Mutating a minibinder against a Corynebacterium TIGR03089 family protein

Target sequence: MDIIAPLVAQDPASPRLTTYTPAGRMELSAQTLHNWQSKAAHLLDSLAPTSVGIACAPGWQPLMIVLGCWRTGVSIVDADSCDVLFTDDLNLAEAHSGEVFVLSDDPFGRGVEESGGELPFGVNDFSPELRVQPDAYPGPAAAPAPEGPRVLVPAWTDTQSMLDTLKPLRDGGSVVMATEPTAEIAAAENATI

Starting binder sequence: DEDERFRLLPFDPEFFEDFARRFGLDPEELRELYEDFREIFGPDDDPDNFAVFEFNPDYLKNR

Structure prediction before any mutation:
């Protein structure tokens, strides 16, 4: 399911994902989300995973993996029982018996090695592997989404709350995810709590 | 081409030098960081394809 295509059809330049993390504020348009969803879909097609686990601190990149999984029909499961693991935790990466992609803590989404870190043997650097993928993925034209609300949500703490972060996008709106969802952020973003 | 809707962290040499001085950061490091950002999210001819990033000042102080 392509939840972004209806948003692009409505207004491709509109801000749809805004994240407040300790590093700062990132804001992505519907078109940017669609491009990164397409990249994630291509990566997942090349991996052909039976399931995916995502164990990452809140940020924009883990959500691109979710969008890719929904786009390709790949099941998202708990990170302790998955085929392919995406994580920013090197302990989880080293303990996982299957294929692993490691996310850096870089707010721009630079890779671990690009941002000066080192990777254990046998794990993949997520960001460079994603970035090289095509930013278009074949699919039918979508009808424009009806206008939806802009919602402020707290940063996720588990798989289900991570998936729920994207609900305002499925409703045709936009989402602001914040580690500290304050009234000041809600006012600045014109978002409802 | 002329459309300002594709938004990256703006590059302005005086802004980055002043920003770096205020926070005790290397201006060349900030310049390289901006160019990495631009490589990841642009340049792109699509005016609808944008990303905007704003640093949290407290994050920069605690680096």
């Amino acid at each position: 399911m392509d939840i972004i295509a209806p948003l692009v059809a409505q207004d491709p330049a509109s801000p749809r994902l805004t994240t407040y993390t300790p590093a700062g504020r990132m804001e992505l348009s519907a078109q940017t989300l669609h491009n990164w969803q397409s990249k994630a879909a291509h990566l997942l097609d090349s991996l052909a995973p039976t399931s995916v686990g995502i164990a990452c601190a809140p940020g924009w990149q883990p959500l691109m993996i979710v969008l890719g999984c929904w786009r390709t029909g790949v099941s998202i499961v708990d990170a302790d029982s998955c085929d392919v693991l995406f994580t920013d935790d090197l302990n989880l990466a080293e303990a996982h018996s299957g294929e692993v992609f490691v996310l850096s803590d870089d707010p721009f989404g630079r890779g671990v090695e690009e941002s000066g870190g080192e990777l254990p043997f046998g794990v993949n650097d997520f960001s460079p592997e994603l970035r090289v993928q095509p930013d278009a993925y074949p699919g039918p034209a979508a009808a424009p989404a009806p206008e939806g609300p802009r919602v402020l949500v707290p940063a996720w703490t588990d798989t289900q709350s991570m998936l729920d972060t994207l609900k305002p996008l499925r409703d045709g709106g936009s989402v602001v995810m914040a580690t500290e969802p304050t009234a000041e952020i809600a006012a600045a973003e014109n978002a409802t709590i | 081409d002329e459309d300002e809707r594709f938004r990256l962290l703006p590059f302005d040499p005086e802004f980055f030098e002043d920003f770096a001085r205020r926070f005790g950061l290397d201006p060349e490091e900030l310049r390289e960081l901006y160019e990495d950002f631009r490589e990841i999210f642009g340049p792109d001819d699509d005016p609808d394809n944008f990303a905007v990033f704003e640093f949290n000042p407290d994050y920069l102080k605690n680096r």

The site on this TIGR03089 family protein combines an exposed strand, running from G24 to S29, with a helical surface bearing T32, N35 and W36 and a loop carrying P107, F108 and R110. The 63-residue binder pairs its own strand with the target's and lays its third helix against target M26, W36 and F108. All structures and binding outcomes here are computational estimates, and none has been measured. Each variant is compared with the parent sequence, meaning the best design so far, and mutations always refer to the binder.

V52->T, in the binder's strand, is predicted to strengthen binding. Both valine and threonine pair through the backbone with target E27, and binder F50 now also rests against E27. Threonine keeps the branched shape that suits a strand while replacing a methyl with a hydroxyl, which may be more comfortable beside a charged residue, although no new hydrogen bond appears. This variant becomes the parent sequence.

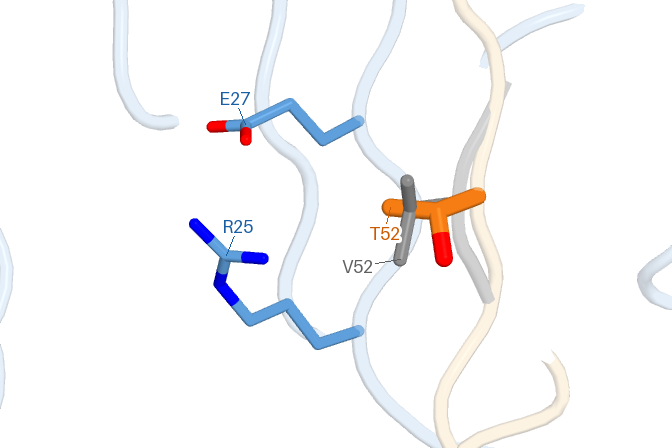
V52->T beside target R25 and E27, with the old side chain in gray, the new one in orange and target residues in blue. The close-ups each come from a single predicted structure, whose polar contacts are dashed; the discussion ignores those that don't recur across predictions.

L33->A, in the third helix, is predicted to weaken binding sharply. Leucine lies against the ring of target F108. Alanine still reaches that ring, but a methyl group can cover much less of it, and binder L8 loses its contact with F108 too. The likely cost is poorer hydrophobic packing, so the parent keeps L33.

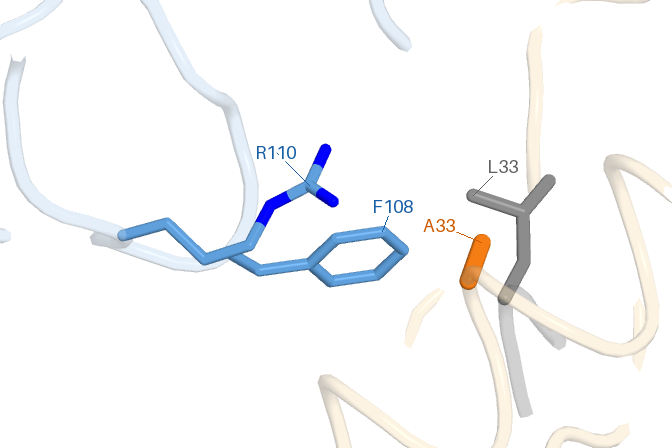
L33->A with target F108 and R110.

D48->Q, in the loop before the strand, leaves predicted binding about the same. Aspartate touches target P12 and Q31, and its backbone donates or accepts a hydrogen bond with target S29. Glutamine preserves the P12 contact and the backbone bond while giving up Q31. A negative charge seems unnecessary here, but with no gain the mutation is not carried forward.

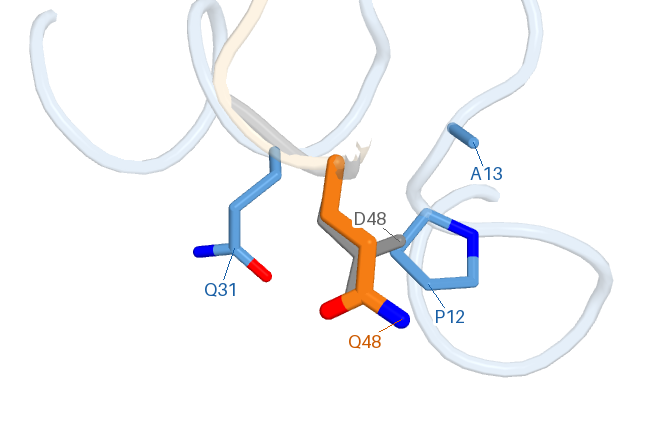
D48->Q near target P12, A13 and Q31.

N56->L, just after the strand, also makes little difference to predicted binding. Asparagine hydrogen bonds to the backbone of target P22 and lies against A23. Leucine cannot make that side-chain bond and leans on target G24 instead, while the backbone pairing with A23 survives. The new packing may offset the lost bond, or that bond may contribute little. N56 stays.

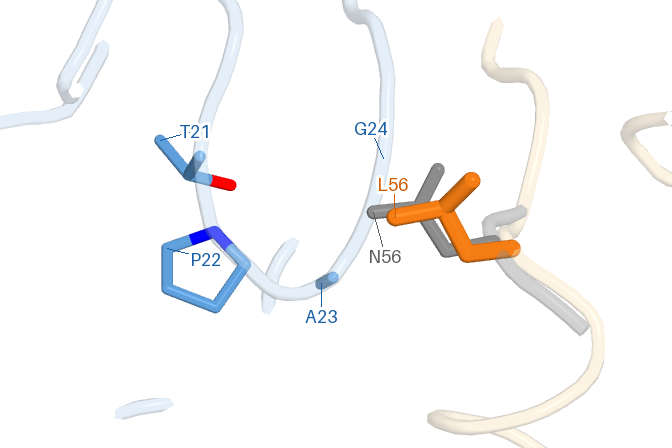
N56->L alongside target T21, P22, A23 and G24.

Predicted binding weakens with E54->P, in the strand. Glutamate lies along target R25, forms a salt bridge with it and pairs with its backbone. Proline has neither a charge nor a backbone NH, and these interactions all disappear. Its new contacts with target A23, G24, M26 and F108 apparently do not make up for them.

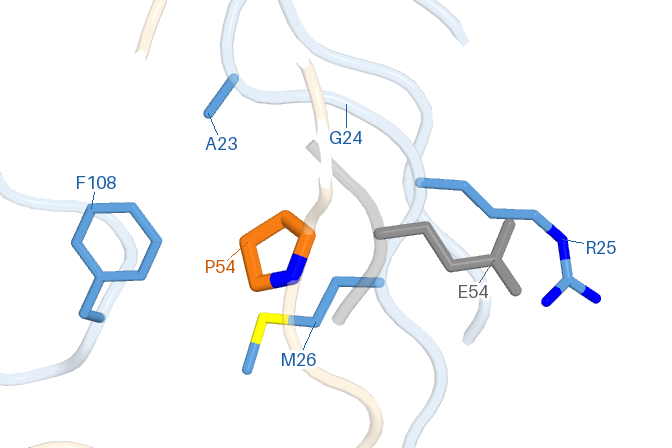
E54->P with target A23, G24, R25, M26 and F108.

D48->M is predicted to weaken binding substantially. Methionine retains the contacts with target P12 and Q31 and the backbone bond to S29, and even adds target A13, so the local contacts do not explain the drop. Since neutral glutamine is tolerated, loss of charge is not a sufficient reason either. A hydrophobic side chain may simply suit this loop poorly.

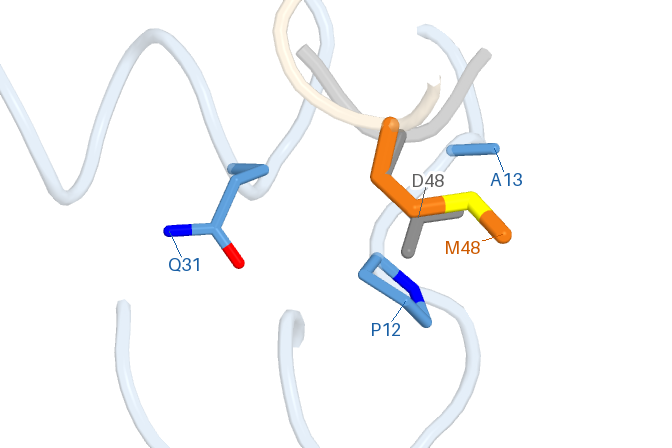
D48->M near target P12, A13 and Q31.

With L33->P, binding is predicted to be much weaker. Proline only grazes target F108, where leucine sits firmly against it, and proline is also liable to distort a helix. Taken with the alanine variant, this suggests that position 33 needs a sizeable nonpolar side chain projecting toward the ring.

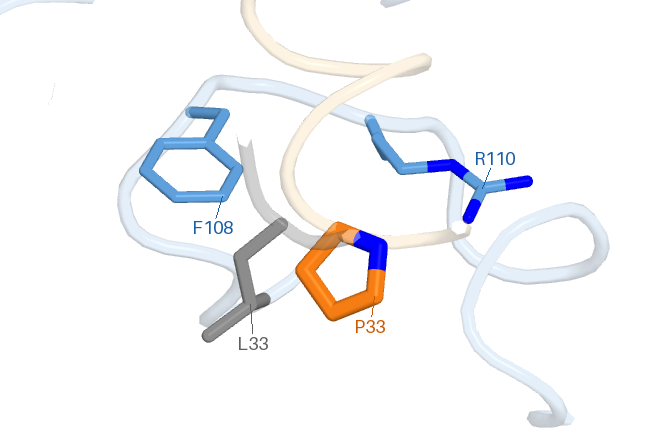
L33->P with target F108 and R110.

N49->A, immediately before the strand, is predicted to weaken binding. The asparagine amide hydrogen bonds to T32 and N35 on the target helix. Alanine has no polar side-chain atoms and merely touches target Q31. Those bonds probably help hold the start of the binder's strand in place, and a small nonpolar contact is a poor substitute.

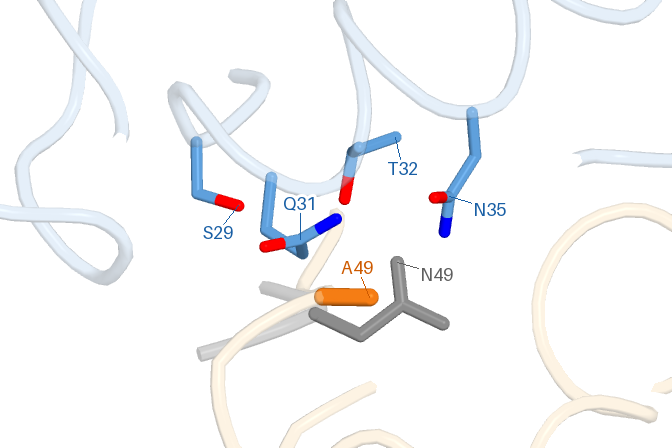
N49->A facing target S29, Q31, T32 and N35.

E54->I also lowers predicted binding. Isoleucine fits a strand well and, unlike proline, keeps both the backbone pairing and the side-chain packing with target R25. What it cannot keep is the salt bridge. Both substitutions at this position lose that interaction, which points to the charge pair as a useful part of the interface.

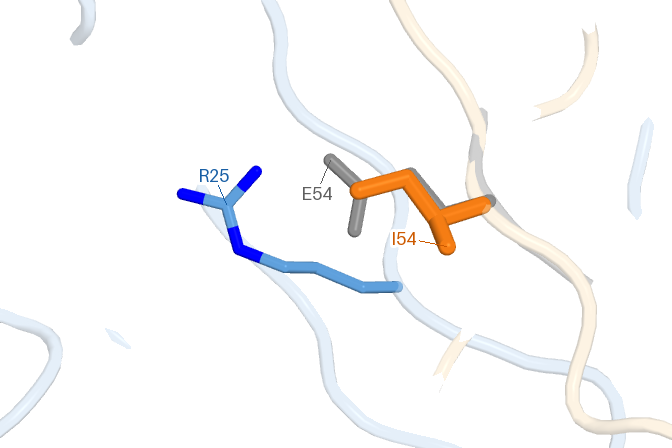
E54->I next to target R25.

A large loss of predicted binding follows Y59->Q, in the fourth helix. In the parent, tyrosine spans target A23 and P107, whereas glutamine reaches only A23. Aromatic rings stack well against proline, and the tyrosine probably helps close this end of the interface in a way that a flexible amide cannot.

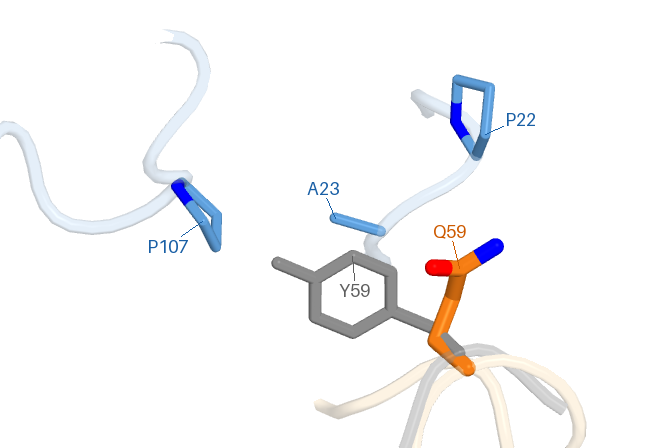
Y59->Q near target P22, A23 and P107.

F41->Q, in the third helix, is predicted to weaken binding greatly. Phenylalanine nestles among target M26, W36 and W60, a hydrophobic patch well matched to an aromatic ring. Glutamine stays against W36 and hydrogen bonds to it, but no longer reaches M26 or W60. The new polar interaction appears to be worth far less than filling the patch.

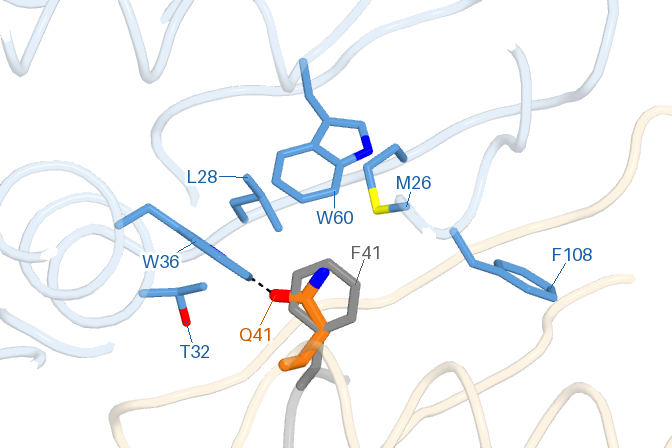
F41->Q with target M26, L28, T32, W36, W60 and F108.

N49->Q is predicted to weaken binding, despite preserving the amide. The longer side chain still hydrogen bonds to target N35 and now touches Q31, but the bond to target T32 comes from the binder's backbone instead of its side chain. Alanine also loses the side-chain bond to T32, so asparagine's exact reach may be what matters.

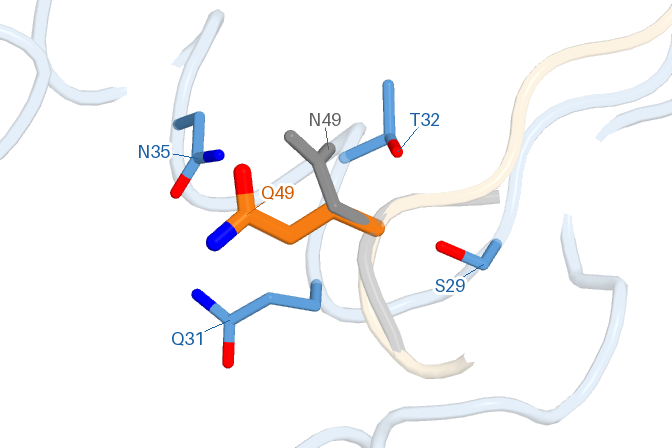
N49->Q facing target S29, Q31, T32 and N35.

For I40->L, in the third helix, predicted binding is far weaker. The parent's isoleucine fits among target W36, F108 and R110. With leucine, the complex cannot be modelled reliably, so there are no new contacts to interpret. The two residues have the same size and differ in where they branch, which hints at a strict shape requirement, though the cause remains uncertain.

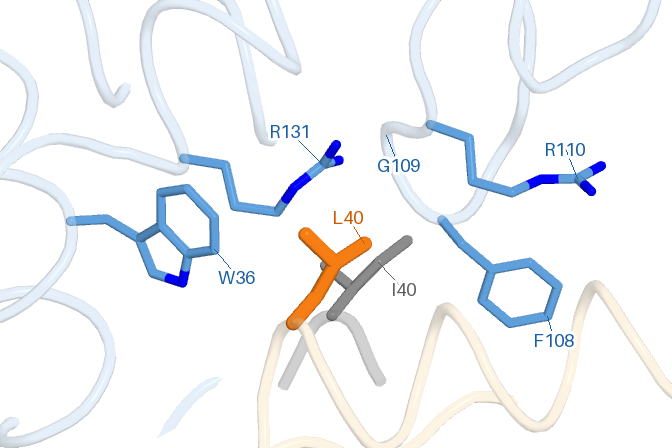
I40->L with target W36, F108, G109, R110 and R131.

F41->L is predicted to weaken binding severely. Leucine loses the ring's contacts with target M26, W36 and W60 and only brushes T32. In the altered pose, binder F50 also loses a backbone hydrogen bond to target S29. Hydrophobicity alone seems insufficient here, and the patch may need the length and flat face of phenylalanine.

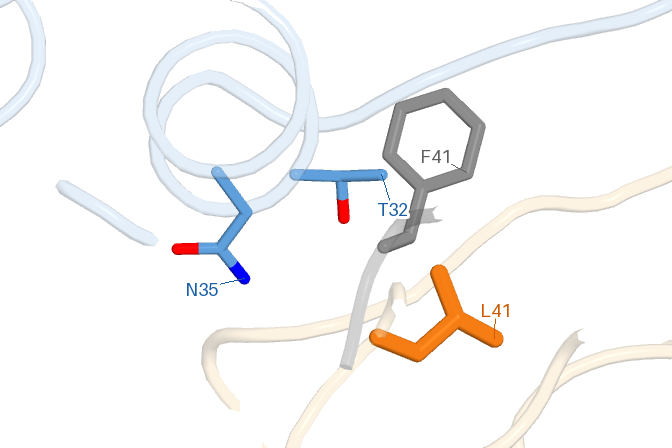
F41->L near target T32 and N35, with the old binder overlaid on the new pose.

F41->Y likewise brings a steep fall in predicted binding. No trustworthy arrangement of the complex emerges, so the contacts of tyrosine are unknown. It differs from phenylalanine only by a hydroxyl, which could be crowded or left without a partner among target M26, W36 and W60. The parent keeps F41.

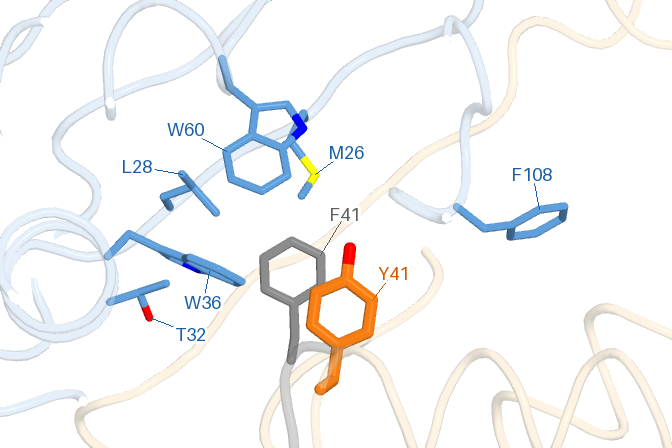
F41->Y with target M26, L28, T32, W36, W60 and F108.

D48->N is predicted to weaken binding. Asparagine keeps the contacts with target P12 and Q31 and the backbone bond to S29, and adds target A13. Methionine gains that same A13 contact while the tolerated glutamine does not, but this is thin evidence of a cause. The contacts give no clear reason why such similar amides fare differently.

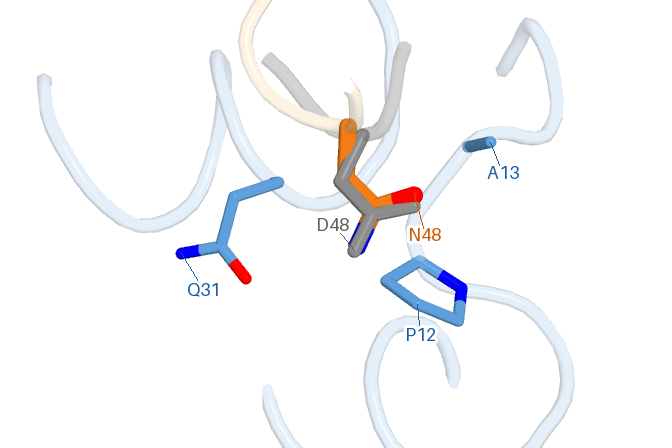
D48->N near target P12, A13 and Q31.

L9->Q, in a loop near the binder's N terminus, is predicted to strengthen binding. Neither leucine nor glutamine makes a persistent contact with the target, so any benefit is presumably indirect. A polar side chain may suit this loop better and help position its neighbours: in this variant, binder L8 rests on target Y20, G24 and R25, and binder F11 on target F108. The mutation is kept.

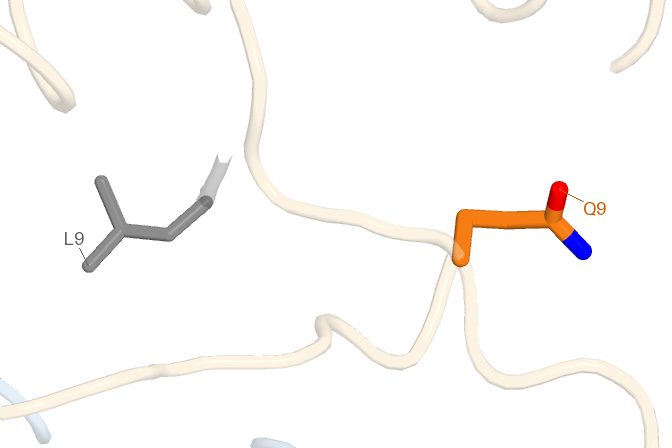
L9->Q with the old binder overlaid on the new pose and no target residue close enough to be drawn.

The best design overall is V52->T/L9->Q. It is predicted to bind much more strongly than the starting binder, and its interface is modelled with confidence.

Final binder sequence: DEDERFRLQPFDPEFFEDFARRFGLDPEELRELYEDFREIFGPDDDPDNFATFEFNPDYLKNR

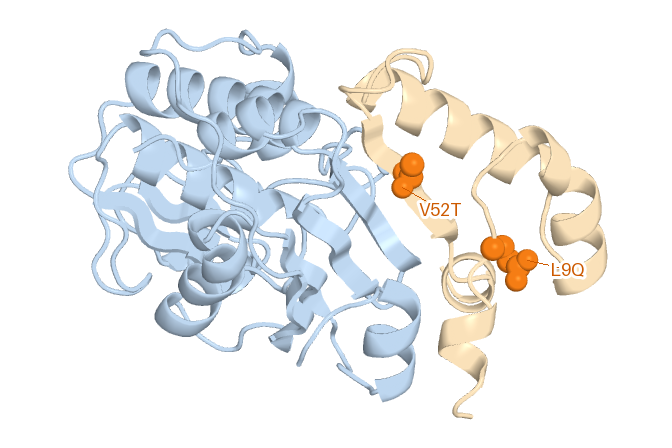
The whole final complex, with the target in pale blue, the binder in pale orange and the side chains that differ from the start as orange spheres.

Against this target, the predictions favor a binder that pairs a strand with target R25, E27 and S29 and covers the neighbouring hydrophobic surface with closely fitted side chains. The preferred residues are phenylalanine at binder position 41 for target M26, W36 and W60, isoleucine at 40 between target W36 and F108, leucine at 33 against target F108, and tyrosine at 59 over target A23 and P107. Among the polar contacts, they favor asparagine at 49 for target T32 and N35 and glutamate at 54 for target R25. Threonine is preferred to valine at 52, and glutamine to leucine at 9, away from the interface. There is some latitude at 56, which accepts leucine, and at 48, which accepts glutamine but not methionine or asparagine.

The predictions argue against shrinking the hydrophobic anchors, putting proline at 33 or 54, and removing the acid opposite target R25. Even conservative swaps are disfavored at 40, 41 and 49, where the shape and reach of a side chain appear to matter along with its chemistry.